Side-chain swaps in a minibinder against a Rhodocyclales ATPase

The starting design was an 80-residue minibinder of three helices, modelled against an ATPase from Rhodocyclales, of which the sequence used may be a single domain.

Target: MSRHSKATSSHPVRHDRLIQEHRHDPYAERAKPAEPAACPDCGAVFHGGRWRQGTAAADAHARVCPACKRVRDKFPAGVVMIGGEFGAAEKDEYLRLIEHEANAEGGEHAIERIMDIDEEDGTLVVTTTGVHLARRIGEALQHAHRGLLEFKYSDSECFVRVYFWH

Starting binder: MSWVSAIEAFIKRQLRKYGPSDADKLEKMLKFFIAMIRDLERFARDKEEREEAEELQRLMEELVEELRRRQREYEERESQ

The binder's first two helices lay across the target's strands, with W3, F10, M29, F32 and M36 covering a surface that included the target's M81, L148, Y163 and W165. The following loop reached the target's F75, P76 and F159, while acidic binder residues in the second and third helices paired with the target's R161 and K152. Each trial applied swaps to the best design so far, called the parent. All structures and effects on binding came from computation, and none was measured.

1. The first trial combined R38H and F43E. Binder R38 had formed a salt bridge with target E120, while F43 had rested on the target's P76 and V79 and hydrogen-bonded through its backbone to R161. Predicted affinity fell sharply, and the parent was kept. The variant could not be placed reliably. Losing an ion pair and putting a carboxylate against a nonpolar patch could each have contributed.

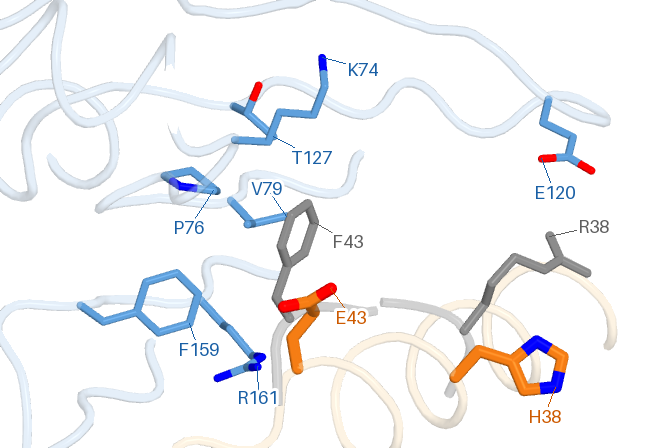
F43E and R38H near target P76, V79, E120 and R161, with old side chains in gray, new ones in orange and target residues in blue. These views use one predicted model apiece and draw its polar contacts as dashes; the text counts only contacts that most of the models share.

2. M36V, E49L and E52L came next. Binder M36 had touched target Y163, and the two glutamates had paired with target R161 and K152, respectively. In this variant the modelled hold on the target was weaker, so the swaps were dropped. No dependable pose emerged. Leucine cannot form salt bridges, a plausible cost beside two basic residues, although the shorter valine may also have mattered.

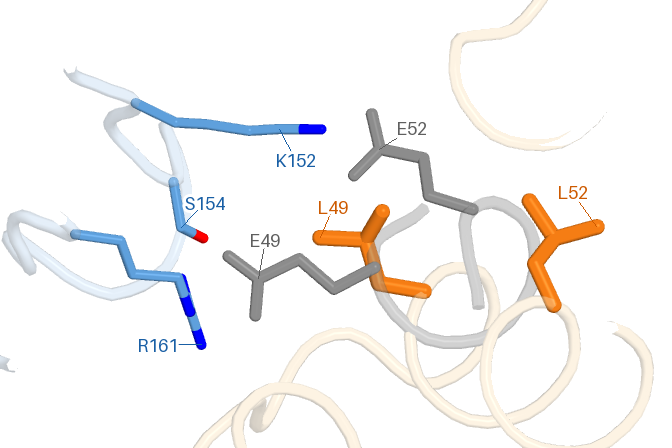
E49L and E52L with target K152, S154 and R161.

3. W3I was paired with D24R. Binder W3 had leaned on the target's K152 and Y163, whereas D24 had no lasting contact. Once these were introduced, the design became a tighter binder in the prediction and took over as parent. I3 kept the tryptophan's partners, R24 remained free, and binder M36 gained contact with target M81. A smaller hydrophobe may have let the helices settle better, but neither swap was tested alone.

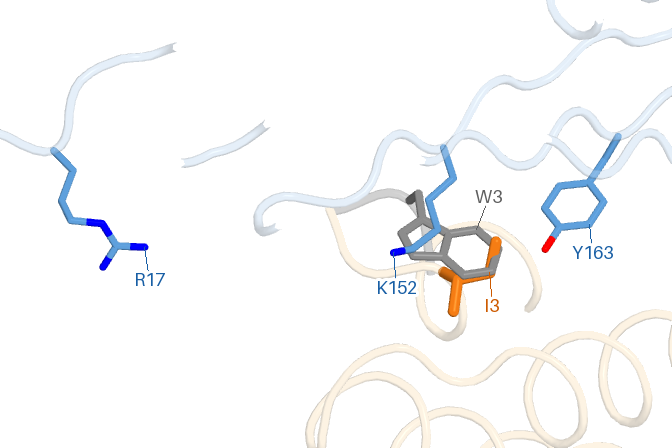
W3I with target R17, K152 and Y163.

4. A44P and R45Q altered the loop after the second helix. Binder A44 had grazed target R161. R45, though near the like-charged target R70, had lain against F75 and F159, hydrogen-bonded to the P76 backbone and paired with E157. The computed consequence was poorer binding, and the parent stood. P44 still grazed R161, but Q45 made no consistent contact. Losing arginine's reach and charge probably outweighed a new salt bridge between binder E48 and target K152, though proline may also have constrained the loop.

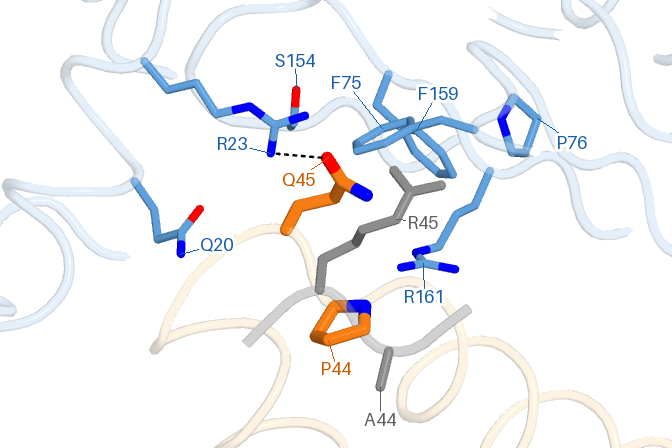
R45Q and A44P with target F75, P76, F159 and R161.

5. K25R and M36I both lay in the second helix, where K25 had touched target E85 and M36 had touched target M81 and Y163. Following these swaps, the target was predicted to be bound about as well as by the parent, which was retained. I36 kept the same partners. R25 formed a salt bridge with E85 and reached the target's W165 and the backbone of H166. These added contacts either counted for little or were offset by the isoleucine.

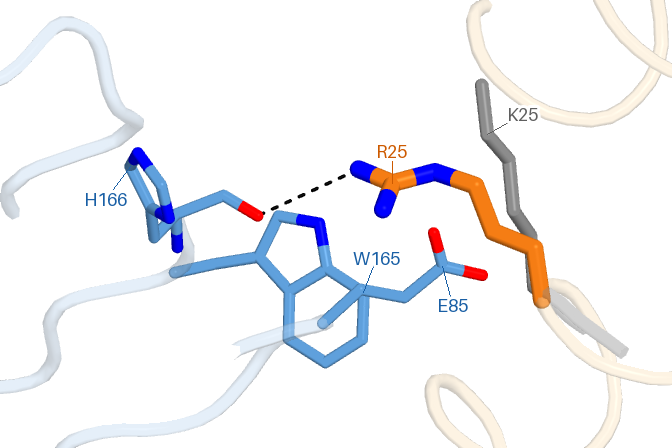
K25R with target E85, W165 and H166.

6. K25R returned with K28Q and F43M. Binder K25 had touched target E85, K28 had brushed G84, E85 and W165, and F43 had contacted P76, V79, T127 and the R161 backbone region. Predicted affinity improved, and all three swaps passed into a new parent. The binder shifted, bringing R25 against target W165, which Q28 only skimmed, and M43 against F159 and R161. Binder R24 now paired with target E85, and F32 extended to target F164. Flexible methionine may have eased this repositioning, but the credit could not be divided.

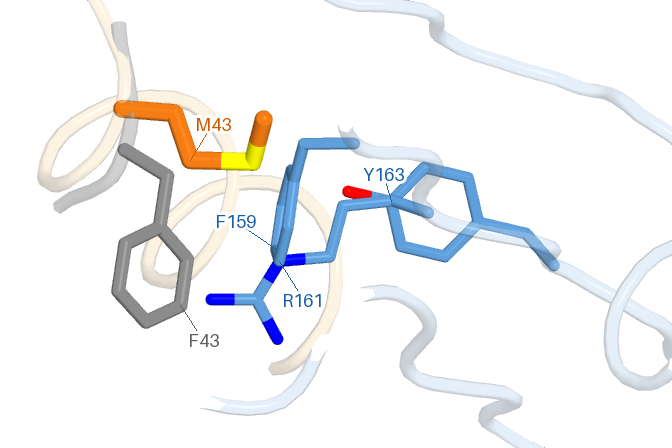
F43M with target F159, R161 and Y163.

7. I3D and F32K replaced two hydrophobic residues. Binder I3 had touched target E150, and F32 had sat among the target's M81, I82, G83, T123, Y163, F164 and W165. The variant's predicted hold was far weaker, and it was discarded. No trustworthy pose was found. Burying lysine in a largely nonpolar site would be costly, and aspartate beside E150 could have added repulsion.

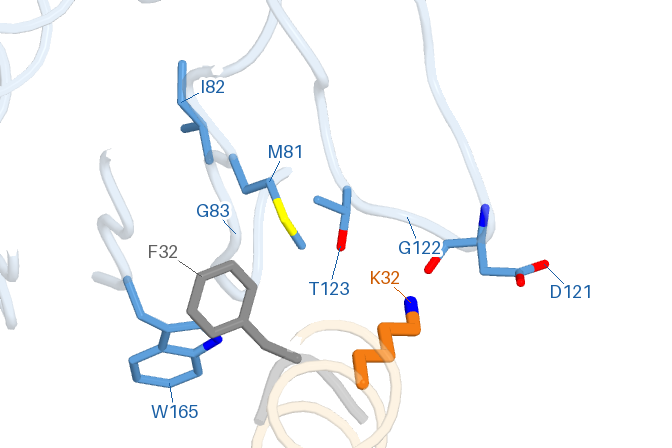
F32K with target M81, I82, G83, T123 and W165.

8. F33H and L40E changed the second helix, where F33 had met target L148 and L40 had met target K152 and Y163. With both introduced, the design became a much weaker binder in the model, and the parent remained. Its placement was uncertain. Although glutamate might have paired with K152, making both positions polar probably spoiled hydrophobic packing at the interface or between the binder's helices.

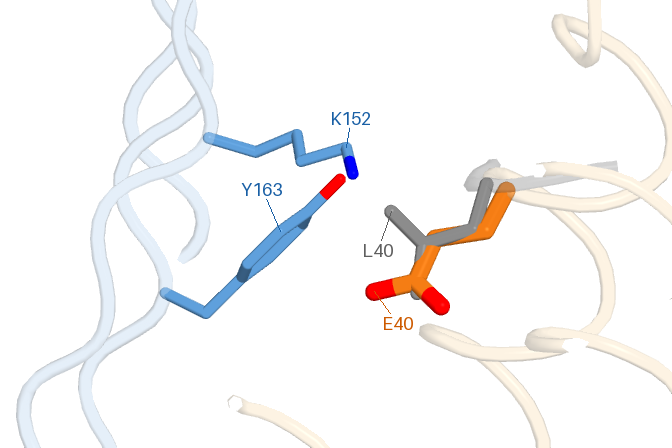
L40E with target K152 and Y163.

9. F10E, G19K and R45Q were tried together. Binder F10 had covered the target's L148 and W165, while neither G19 nor, in this parent, R45 had a stable contact. Computed binding worsened greatly, and none was kept. E10 hydrogen-bonded to W165 but left L148, K19 stayed free, and Q45 touched target D155. A hydrogen bond was probably poor compensation for the aromatic ring, although replacing the loop glycine could also have hurt.

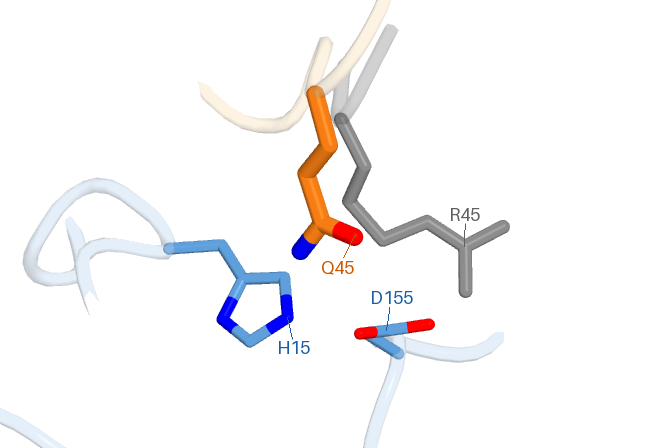
R45Q with target H15 and D155.

10. R42K and E49Q followed. Binder R42 had sat near the like-charged target R161, and E49 had only grazed target K152. After the swaps, the target was predicted to be bound far less well than by the parent, which stayed. The binder moved, leaving K42 without a partner and Q49 skimming the target's R23 and Y153. The first helix met target F151, while the bridge from binder R24 to target E85 broke. The old contacts did not explain so large an effect from such mild changes.

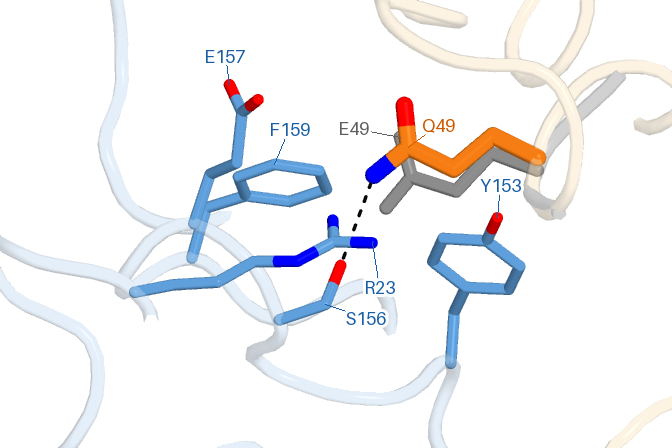
E49Q with target R23, Y153, S156, E157 and F159.

11. R42E and R45Q removed two binder arginines, the first near target R161 and the second without a regular partner. Predicted affinity dropped steeply, and the pair was rejected. The complex could not be modelled with confidence. Charge reversal might have been expected to attract R161, so the parent's contacts offered no explanation.

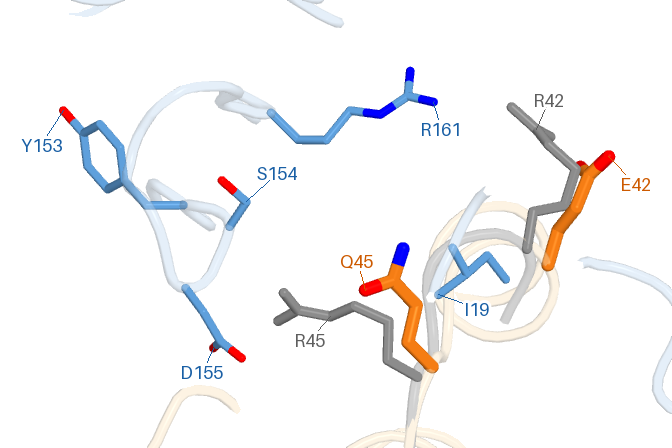
R45Q and R42E with target Y153, S154, D155 and R161.

12. R42W and E49D revisited the binder arginine near target R161 and the glutamate at the fringe of target K152. This variant's computed hold was much weaker, leaving the parent in place. No reliable pose was obtained. Tryptophan's bulk or aspartate's poorer fit to a helix could have been responsible, but the contacts did not say.

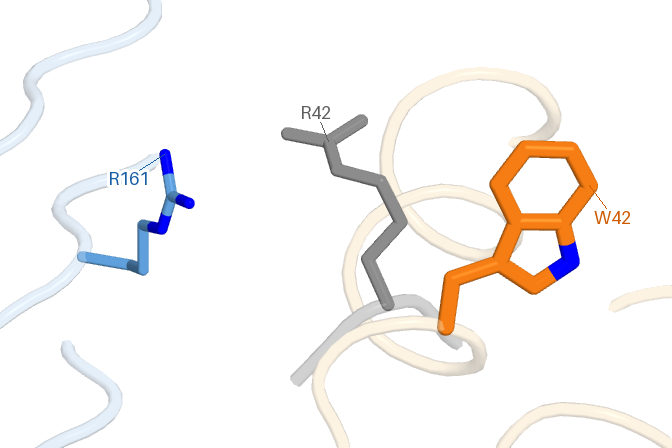
R42W with target R161.

13. A6Y and R25Y introduced two tyrosines. Binder A6 had just reached target E150, and R25 had lain against target W165. With these in place, the design was predicted to be a far weaker binder and was set aside. In a shifted pose, Y6 met the target's G83, T123 and W165 and hydrogen-bonded to the G84 backbone, while Y25 touched D73. Binder F32 lost target Y163 and F164, suggesting that Y6 competed for its site.

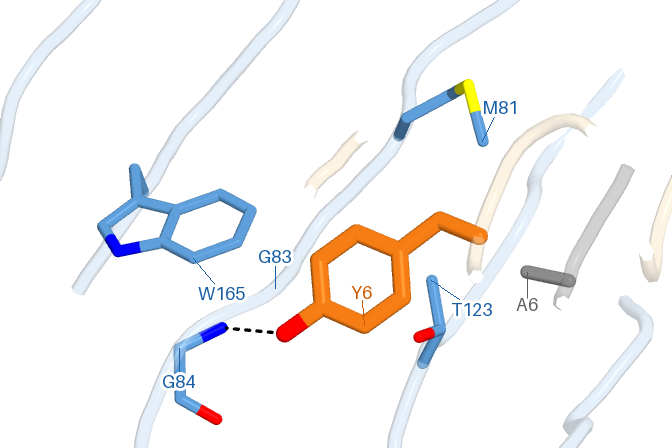
A6Y with target M81, G83, G84, T123 and W165.

14. F32L and M43L changed the binder ring lodged among target M81, G83 and W165, and the methionine beside target F159 and R161. The modelled result was much poorer binding, and the parent was kept. The binder moved, with L32 scarcely reaching W165, L43 meeting target P76, and F10 leaving W165. Leucine, though hydrophobic, apparently could not reproduce the broad, flat contact of F32; the share of M43L was unknown.

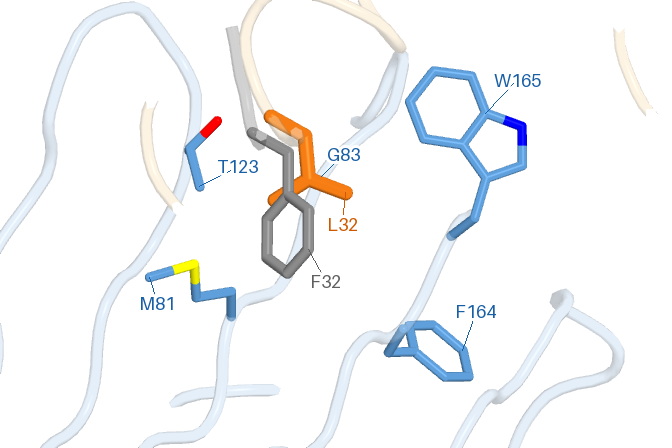
F32L with target M81, G83, T123, F164 and W165.

15. R25K accompanied D39L. Binder R25 had rested on target W165, while D39 had touched target M81, paired with R161 and hydrogen-bonded to Y163. Following these swaps, the target was expected to be bound much less well, and neither was carried forward. The pose changed, placing K25 against target E85 and L39 against V79 and M81, while binder F32 lost target Y163 and F164. The extra nonpolar contact probably could not replace a polar partner for R161.

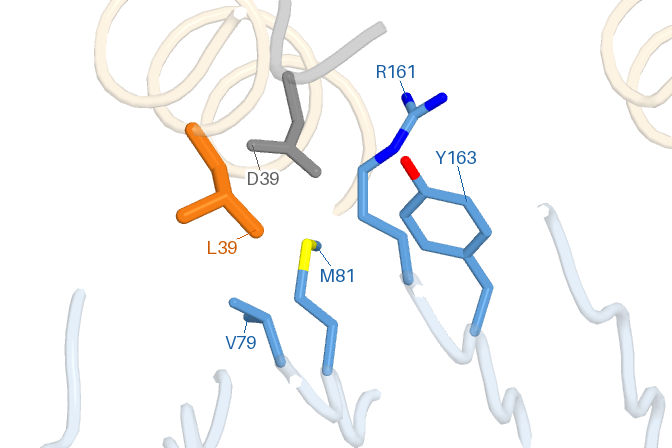
D39L with target V79, M81, R161 and Y163.

16. F32I was combined with R42Y. Binder F32 had filled the site around target M81, G83 and W165, and R42 had neighboured target R161. Predicted affinity was greatly reduced, and the parent stood. The variant found no convincing pose. As with lysine and leucine, the missing ring at position 32 was a likely cause, although every replacement of R42 had also accompanied a large loss.

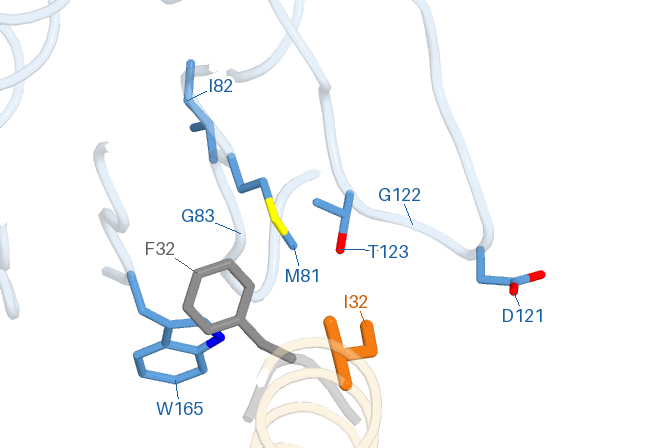
F32I with target M81, I82, G83, T123 and W165.

17. D39N and K47D each altered a charge. Binder D39 had engaged the target's M81, R161 and Y163, whereas K47 had no persistent contact. In this variant the predicted hold was stronger, and it became the parent. N39 kept M81 and hydrogen-bonded to R161, while D47 remained free. As the binder shifted, K31, A35 and L40 gained the target's D121, T123 and R161, respectively, and R42 no longer crowded R161. Taken with D39L, this suggested that position 39 needed polarity rather than charge. D47 might also have helped by stabilizing the start of the third helix.

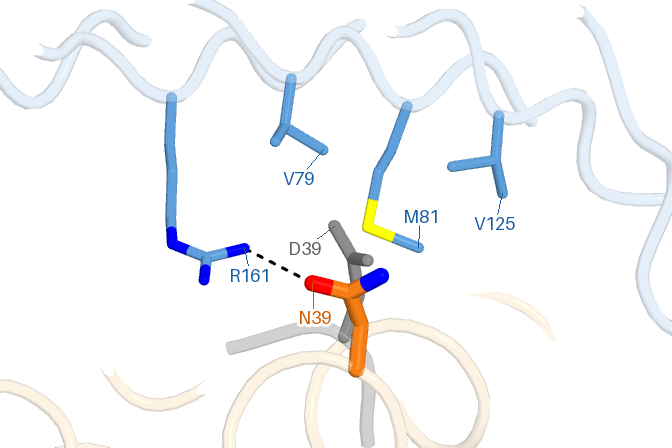
D39N with target V79, M81, V125 and R161.

18. F10E was paired with D46S. Binder F10 had covered target L148 and W165, and D46 had no regular partner. Once these were introduced, the design became a weaker binder by prediction, and the parent was retained. Neither new residue held a contact, although binder I3 gained target L148 and a backbone hydrogen bond to E150. Together with trial 9, this pointed to the loss of the F10 ring as the likelier cause.

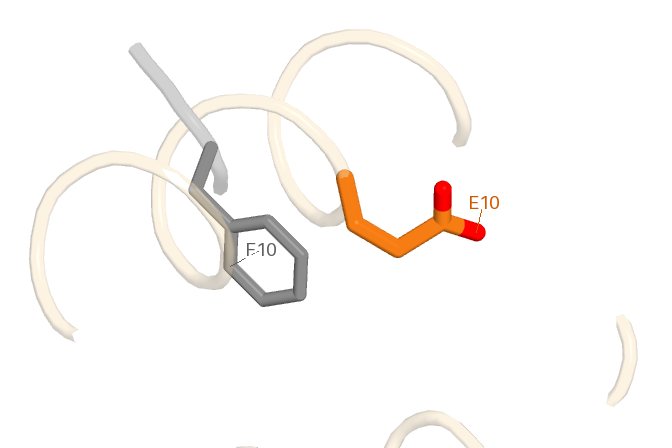
F10E, with no target residue near enough to be drawn.

The best design overall came from trial 17 and carried W3I, D24R, K25R, K28Q, D39N, F43M and K47D. Its interface was modelled with confidence, and its predicted binding was far better than that of the start.

Final binder: MSIVSAIEAFIKRQLRKYGPSDARRLEQMLKFFIAMIRNLERMARDDEEREEAEELQRLMEELVEELRRRQREYEERESQ

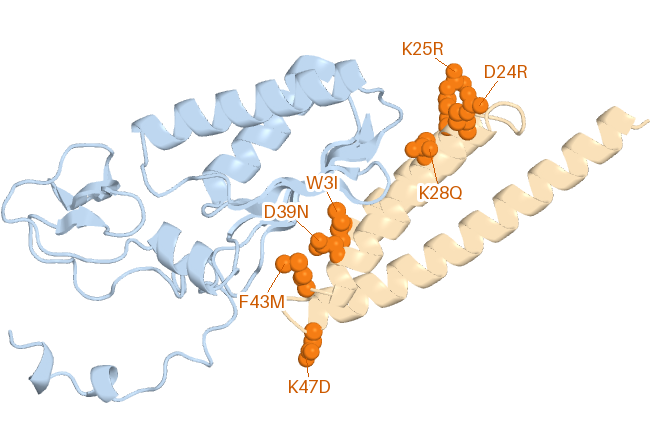
The final complex, with the target in pale blue, the binder in pale orange and side chains that differ from the start as orange spheres.

Although no swap was tested alone, the predictions favored a hydrophobic center on the target's strands. Phenylalanine suited binder position 32, against target M81, G83, T123 and W165, and position 10, against L148 and W165. Nonpolar side chains at binder positions 3, 36 and 40 completed this face, with isoleucine serving at 3 and methionine at loop position 43.

Around that center, the predictions favored polar partners: binder N39 and E49 for target R161, E48 and E52 for target K152, R42 for target E120, and R45 for target E157 and the P76 backbone. They disfavored charges in the hydrophobic face, aliphatic replacements for F32, a bulky ring at position 6, and leucine in place of the polar residues facing R161 and K152. They also favored leaving binder R42 and R45 alone, even where these appeared to contribute little.